How can a minibinder cover a greasy, helical surface while satisfying the charged and polar groups around it? This site on a Streptomyces HPt domain-containing protein poses that problem, with leucines and phenylalanines set among acids, serines and threonines.

Target sequence: MPTTPVLNPQVVQELVDSLEAPFVIELVNTFLEDSPQLVDQIHQGIQDNETEQVHRAAHTLKSLSKTFGLEQLGPLCQELEKLSAHGELSEGTTSAAKDTETAYRHARQAMADLRQELAPVTAHSSRPRES

Starting binder: QDYYDEDYDALREIFYFLADILFDDDDDFETEDILQLVFESIMSNLSGSTSETLKRILYNFFNFLLNRRRRKRRKKKKK

A model of the two together, with the target as the first chain:
């Protein structure tokens, strides 16, 4: 059965064709460095009943996901964005955030794998150990 | 450690700006002219210290995002 991919390879190929590998790697680094804060802001906003914080973090994570073709994470972020558009958070918001975190872990792994596939062989920081 | 360190900082800042603007309002067809104007303003602010390589990449990135947005709007018209 076909399933929605974690990362759409056609979007990735178009991105690499348009930007060249070194700049795509930098965008992937930006995602990997900054996205944990967005996930933390979603959880913290739910805990503190800070609806606007959840909304902004979900919106940003949605935009990042769509840029790279993260087709499981993006729709979940959009759902969180909708659930937090008004001044109330519910158990549905908490459940959606859990689904989003699960998809985020898969997205994070896919982006790390992409970085490794795009990296030149000589990269010191990406391959410190050589067996 | 090459020319990419300074280019990466500029790319990172502009990446968030463009991604946010281009995916922020899926239904706003008439803002495409405004998006183009904003992008051209960004480019003119970069010309003093920005490598030619980054300028080319930013044009390609903007067009990539704009084409994705245009394709999404075509499908939404069928709604």
């Amino acid at each position: 059965m076909p399933t929605t991919p974690v990362l759409n390879p056609q979007v990735v190929q178009e991105l690499v064709d348009s930007l060249e590998a070194p700049f795509v790697i930098e965008l992937v680094n930006t995602f990997l460095e900054d996205s944990p804060q967005l996930v933390d802001q979603i959880h913290q906003g739910i805990q503190d009943n800070e609806t606007e914080q959840v909304h902004r973090a979900a919106h940003t994570l949605k935009s990042l996901s769509k840029t790279f073709g993260l087709e499981q994470l993006g729709p979940l972020c959009q759902e969180l964005e909708k659930l937090s558009a008004h001044g109330e958070l519910s158990e549905g918001t908490t459940s959606a955030a859990k689904d989003t975190e699960t998809a985020y872990r898969h997205a994070r792994q896919a982006m790390a794998d992409l970085r490794q596939e795009l990296a030149p062989v000589t990269a010191h920081s990406s391959r410190p150990r050589e067996s | 450690q090459d020319y990419y360190d300074e280019d990466y900082d500029a790319l990172r800042e502009i990446f968030y700006f463009l991604a946010d603007i281009l995916f922020d309002d899926d239904d706003d067809f008439e803002t495409e002219d405004i998006l183009q104007l904003v992008f051209e303003s960004i480019m003119s602010n970069l010309s003093g210290s920005t490598s030619e390589t980054l300028k080319r990449i930013l044009y390609n990135f903007f067009n990539f995002l704009l084409n994705r947005r245009r394709r999404k709007r075509r499908k939404k018209k069928k709604k």

All structures here are modelled, and every verdict on binding is a prediction drawn from them, not a measurement.

## Y8K + F15I

Binder Tyr8 lies against target Phe23 and Glu26, and binder Phe15 against target Leu27, Thr30, Leu64, Thr67 and Phe68. What does Y8K + F15I do?

The mutant underperforms in silico, so the starting binder remains the working design. No reliable pose emerges. Branched isoleucine may fit the hydrophobic patch poorly, but this pair cannot assign blame.

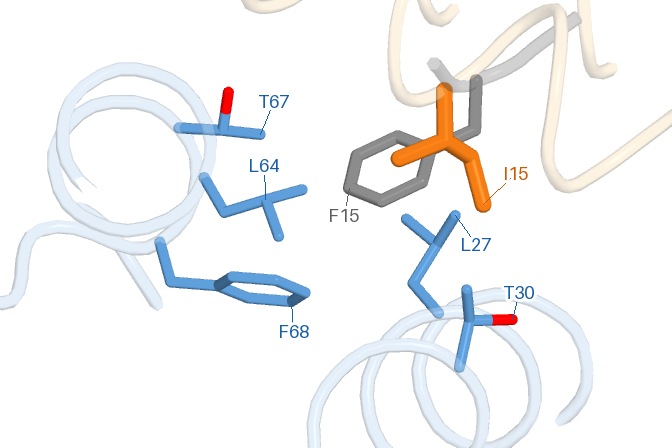
F15I is shown with target Leu27, Leu64 and Phe68 (old side chain gray, new orange, target blue). Each close-up shows one of several predicted models, with close polar atoms joined by dashes; the text follows the consensus of the predictions, so the two can differ.

## R12P + A19N

In the binder's first helix, Arg12 touches target Thr30, while Ala19 grazes target Ser63 and Thr67. How does R12P + A19N fare?

It is a poorer predicted binder and is dropped. Its placement is uncertain, leaving no contacts to interpret, though proline may disrupt the helix.

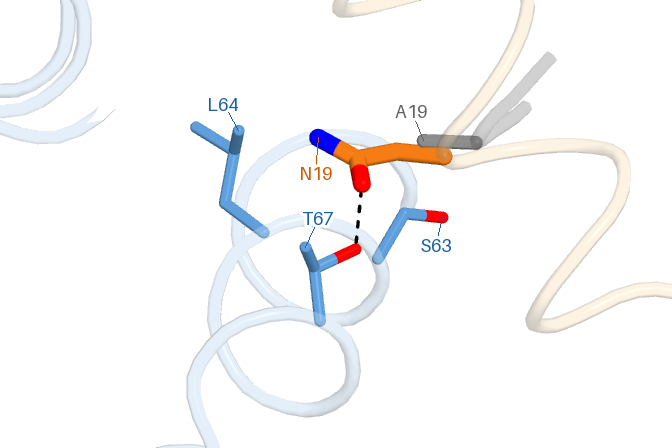
A19N appears beside target Ser63, Leu64 and Thr67.

## L54F + I57Q

In the binder's third helix, Leu54 brushes target Phe23, and Ile57 meets target Leu19 and Phe23. What follows from L54F + I57Q?

The modelled interface improves, and both replacements are kept. Both new residues rest on target Phe23, as binder Leu58 and Phe61 now do. Fuller enclosure of that ring may explain the joint gain.

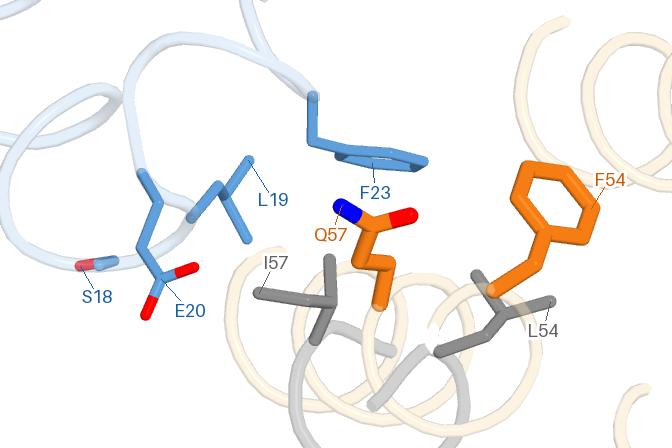
L54F and I57Q are drawn with target Leu19, Glu20 and Phe23.

## Y3R + L11W + Y16K

Binder Tyr3 touches target Glu26, and binder Leu11 covers target Phe23, Glu26 and Leu27. Binder Tyr16 hydrogen-bonds to target Asp34 and contacts Thr60 and Leu64. What about Y3R + L11W + Y16K?

The modelled interface deteriorates, and none is kept. Binder Lys16 forms a salt bridge with target Asp34 but loses tyrosine's packing, while binder Arg3 and Trp11 miss target Glu26. Lost packing may outweigh the charge pair.

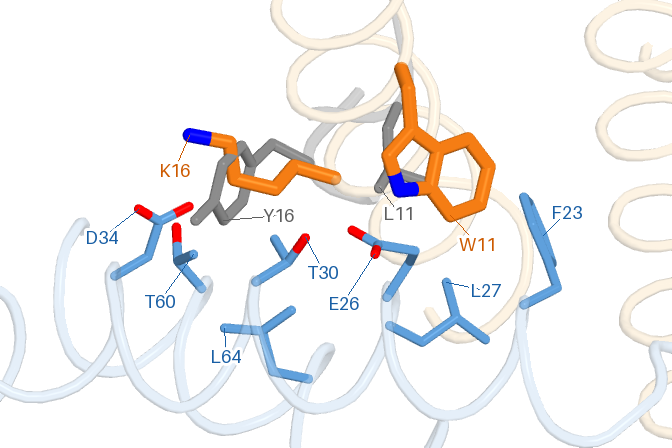
L11W and Y16K appear with target Phe23, Leu27, Asp34 and Leu64.

## N60K

Binder Asn60 only skims target Leu19. Does N60K matter?

Predicted binding is about level, so asparagine stays. The lysine merely brushes target Ser18, Leu19 and Glu20, probably too lightly to count.

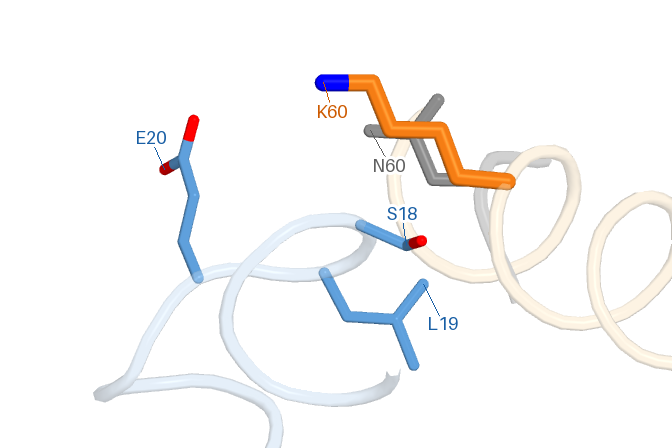
N60K is shown near target Ser18, Leu19 and Glu20.

## D20H + Q57L + R71Y

Binder Asp20 hydrogen-bonds to target His59, binder Gln57 touches target Phe23, and binder Arg71 pairs with target Glu14. How does D20H + Q57L + R71Y compare?

It underperforms in silico and is set aside. Binder His20 bonds to target Thr60 and binder Leu57 packs more broadly, but binder Tyr71 finds no lasting partner. The lost salt bridge is one possible cause.

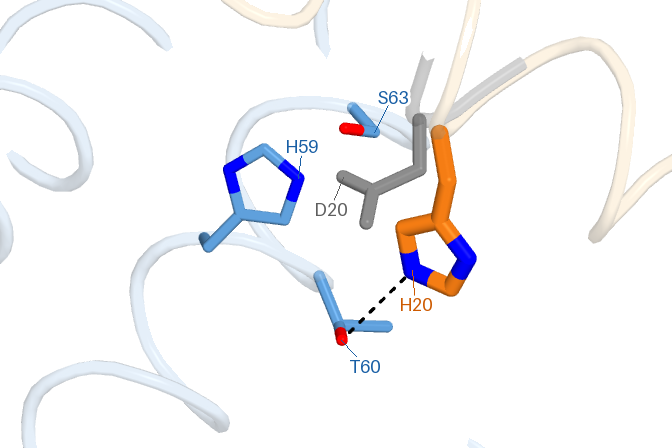
D20H is drawn with target His59, Thr60 and Ser63.

## Y8K

Binder Tyr8 now hydrogen-bonds to target Glu26. What does Y8K do alone?

It gives a better predicted binder, the new working design. Lysine forms salt bridges with target Glu26 and Glu33, so complementary charge likely helps. This also points to F15I as the earlier pair's liability.

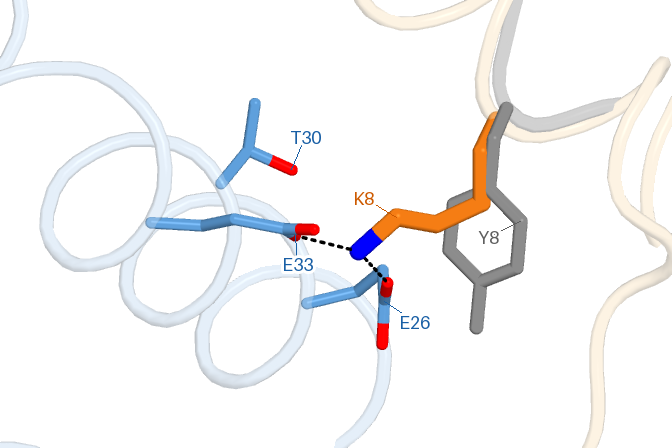
Y8K appears with target Glu26, Thr30 and Glu33.

## A19K

Binder Ala19 sits lightly against target Ser63 and Thr67. What happens with A19K?

The modelled interface deteriorates, so alanine remains. Lysine contacts target Ser63 and Leu64, with a backbone hydrogen bond to the serine, but binder Asp20 loses its bond to target His59. The longer chain may crowd this spot.

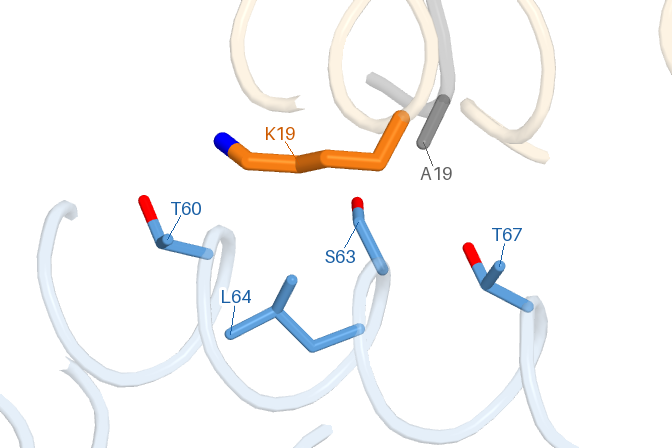
A19K is shown beside target Ser63, Leu64 and Thr67.

## Y3L

Binder Tyr3, in a loop, leans on target Glu26. How does Y3L perform?

It roughly ties in silico and is not adopted. Leucine makes the same contact, suggesting that the ring is dispensable here.

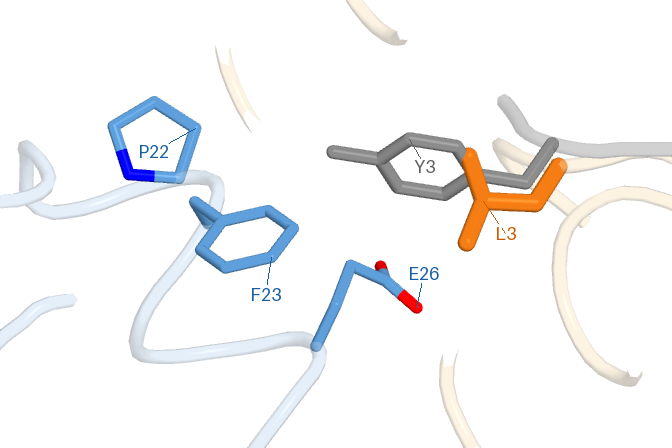
Y3L is drawn with target Pro22, Phe23 and Glu26.

## D24N

Another binder loop residue, Asp24, hardly reaches target His59 and Lys62. What is the effect of D24N?

The modelled interface holds about steady, and aspartate stays. Asparagine has no persistent contact, so the position seems peripheral.

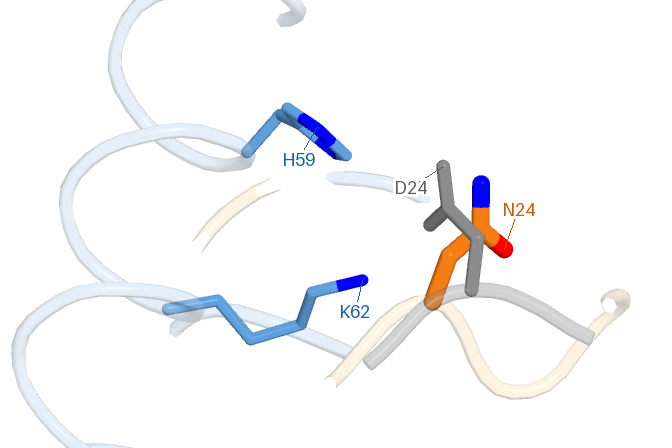
D24N appears near target His59 and Lys62.

## F15L + F54W

Binder Phe15 covers the patch around target Leu27 and Leu64, and binder Phe54 meets target Phe23. What comes of F15L + F54W?

Predicted binding is much the same, and neither is kept. Leucine retains the patch except target Leu27, while tryptophan adds target Glu26. Each may be tolerated, or their effects may cancel.

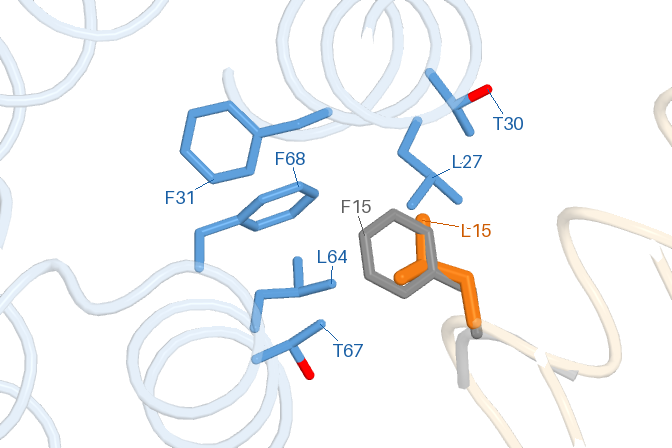
F15L is shown among target Leu27, Leu64, Thr67 and Phe68.

## R68Q

Binder Arg68 hydrogen-bonds to the backbone of target Lys66 and Thr67. How does R68Q fare?

This mutant outperforms the working design in silico and replaces it. Glutamine keeps the bond to target Thr67, and binder Tyr3 gains contact with target Pro22 and Phe23. Removing positive charge near target Lys66 may ease repulsion.

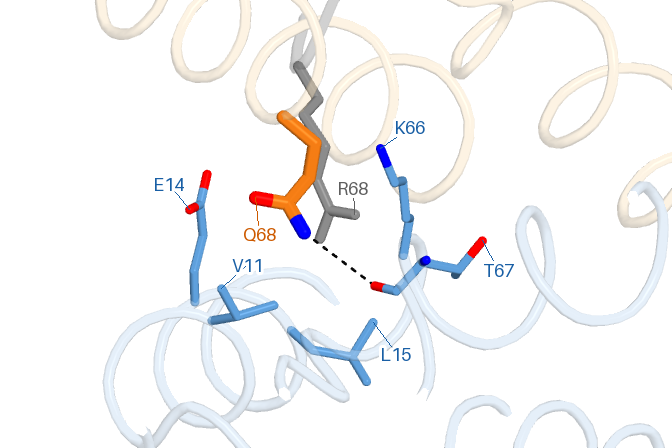
R68Q is drawn with target Glu14, Lys66 and Thr67.

## K8H

Binder Lys8 currently lies along target Glu26. What does K8H change?

The modelled interface deteriorates sharply, so lysine stays. Histidine touches target Thr30 and hydrogen-bonds to Glu33 but leaves Glu26. Being shorter and mostly neutral, it probably serves these acids less well.

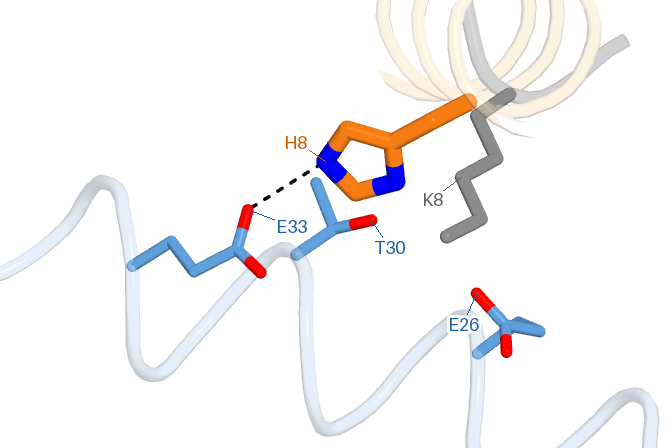
K8H appears beside target Glu26, Thr30 and Glu33.

## F61Y

Binder Phe61 nestles among target Leu19, Phe23, Leu27 and Thr67. What happens when F61Y adds a hydroxyl?

The result is a far poorer predicted binder, which is discarded. Tyrosine keeps the hydrophobic neighbours but loses target Thr67. Burying its polar tip is probably costly.

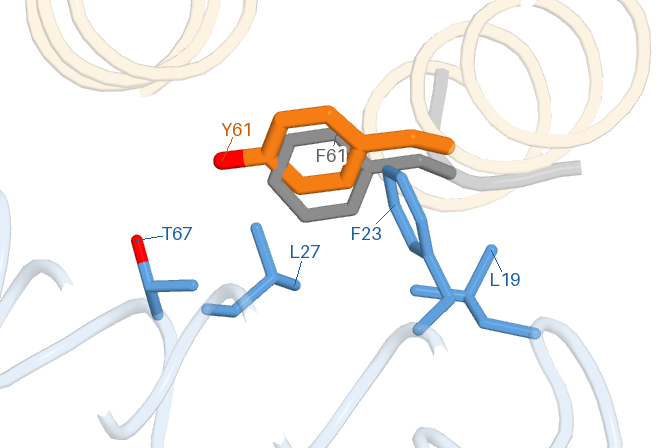
F61Y is shown with target Leu19, Phe23, Leu27 and Thr67.

## F54I

Binder Phe54 rests on target Phe23. Where does F54I lead?

It underperforms by a wide margin in silico, and phenylalanine is retained. Isoleucine makes no stable contact. Like the original leucine, it seems to lack the reach of an aromatic ring.

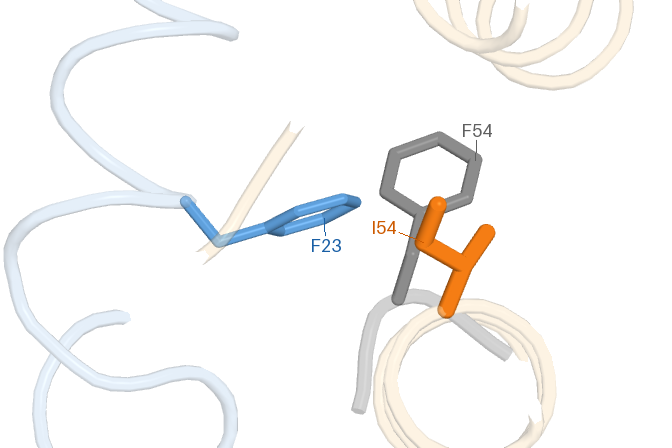
F54I is drawn beside target Phe23.

## Y16H + F23L + N67R

Binder Tyr16 bonds to target Asp34 and touches Thr30, Thr60 and Leu64. The binder's own Phe23 meets target Lys66 and Thr67, while binder Asn67 has no regular partner. What does Y16H + F23L + N67R yield?

The modelled interface improves, and all three are kept. Histidine preserves the bond to target Asp34, and leucine keeps phenylalanine's contacts. Arginine adds a salt bridge to target Glu14 and a hydrogen bond to Ser18. These links may contribute, but no mutant isolates them.

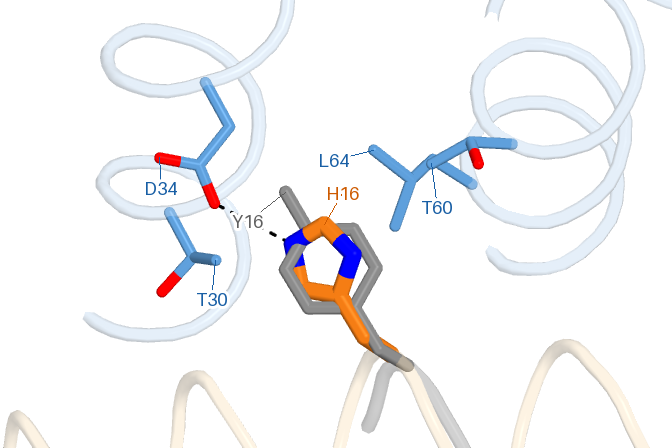
Y16H appears with target Thr30, Asp34, Thr60 and Leu64.

## What the target wants

The best design carries Y8K + Y16H + F23L + L54F + I57Q + N67R + R68Q and is a far better predicted binder than the start.

Final sequence: QDYYDEDKDALREIFHFLADILLDDDDDFETEDILQLVFESIMSNLSGSTSETFKRQLYNFFNFLLRQRRRKRRKKKKK

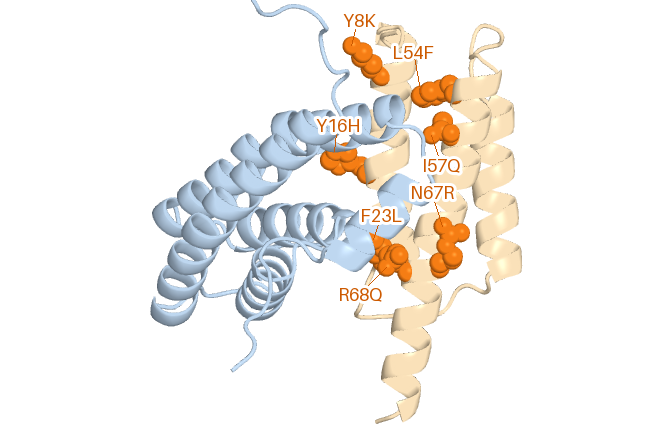
The final complex shows the target in pale blue, the binder in pale orange and the changed side chains as orange spheres.

The predictions favor a hydrophobic centre built from two binder helices. Binder Leu11, Phe54, Leu58 and Phe61 surround target Phe23, with an aromatic ring preferred at 54 and phenylalanine over tyrosine at 61. Binder Phe15 covers the patch around target Leu64, where leucine may also serve.

Around that centre, they favor polar partners: binder Lys8 by target Glu26, a hydrogen-bonding ring at binder position 16 for target Asp34, binder Asp20 for target His59, and binder Arg67, Arg71 and neutral Gln68 by target Glu14. On the binder, they disfavor histidine at 8, lysine at 19 and isoleucine at 54, and less certainly isoleucine at 15 and proline at 12.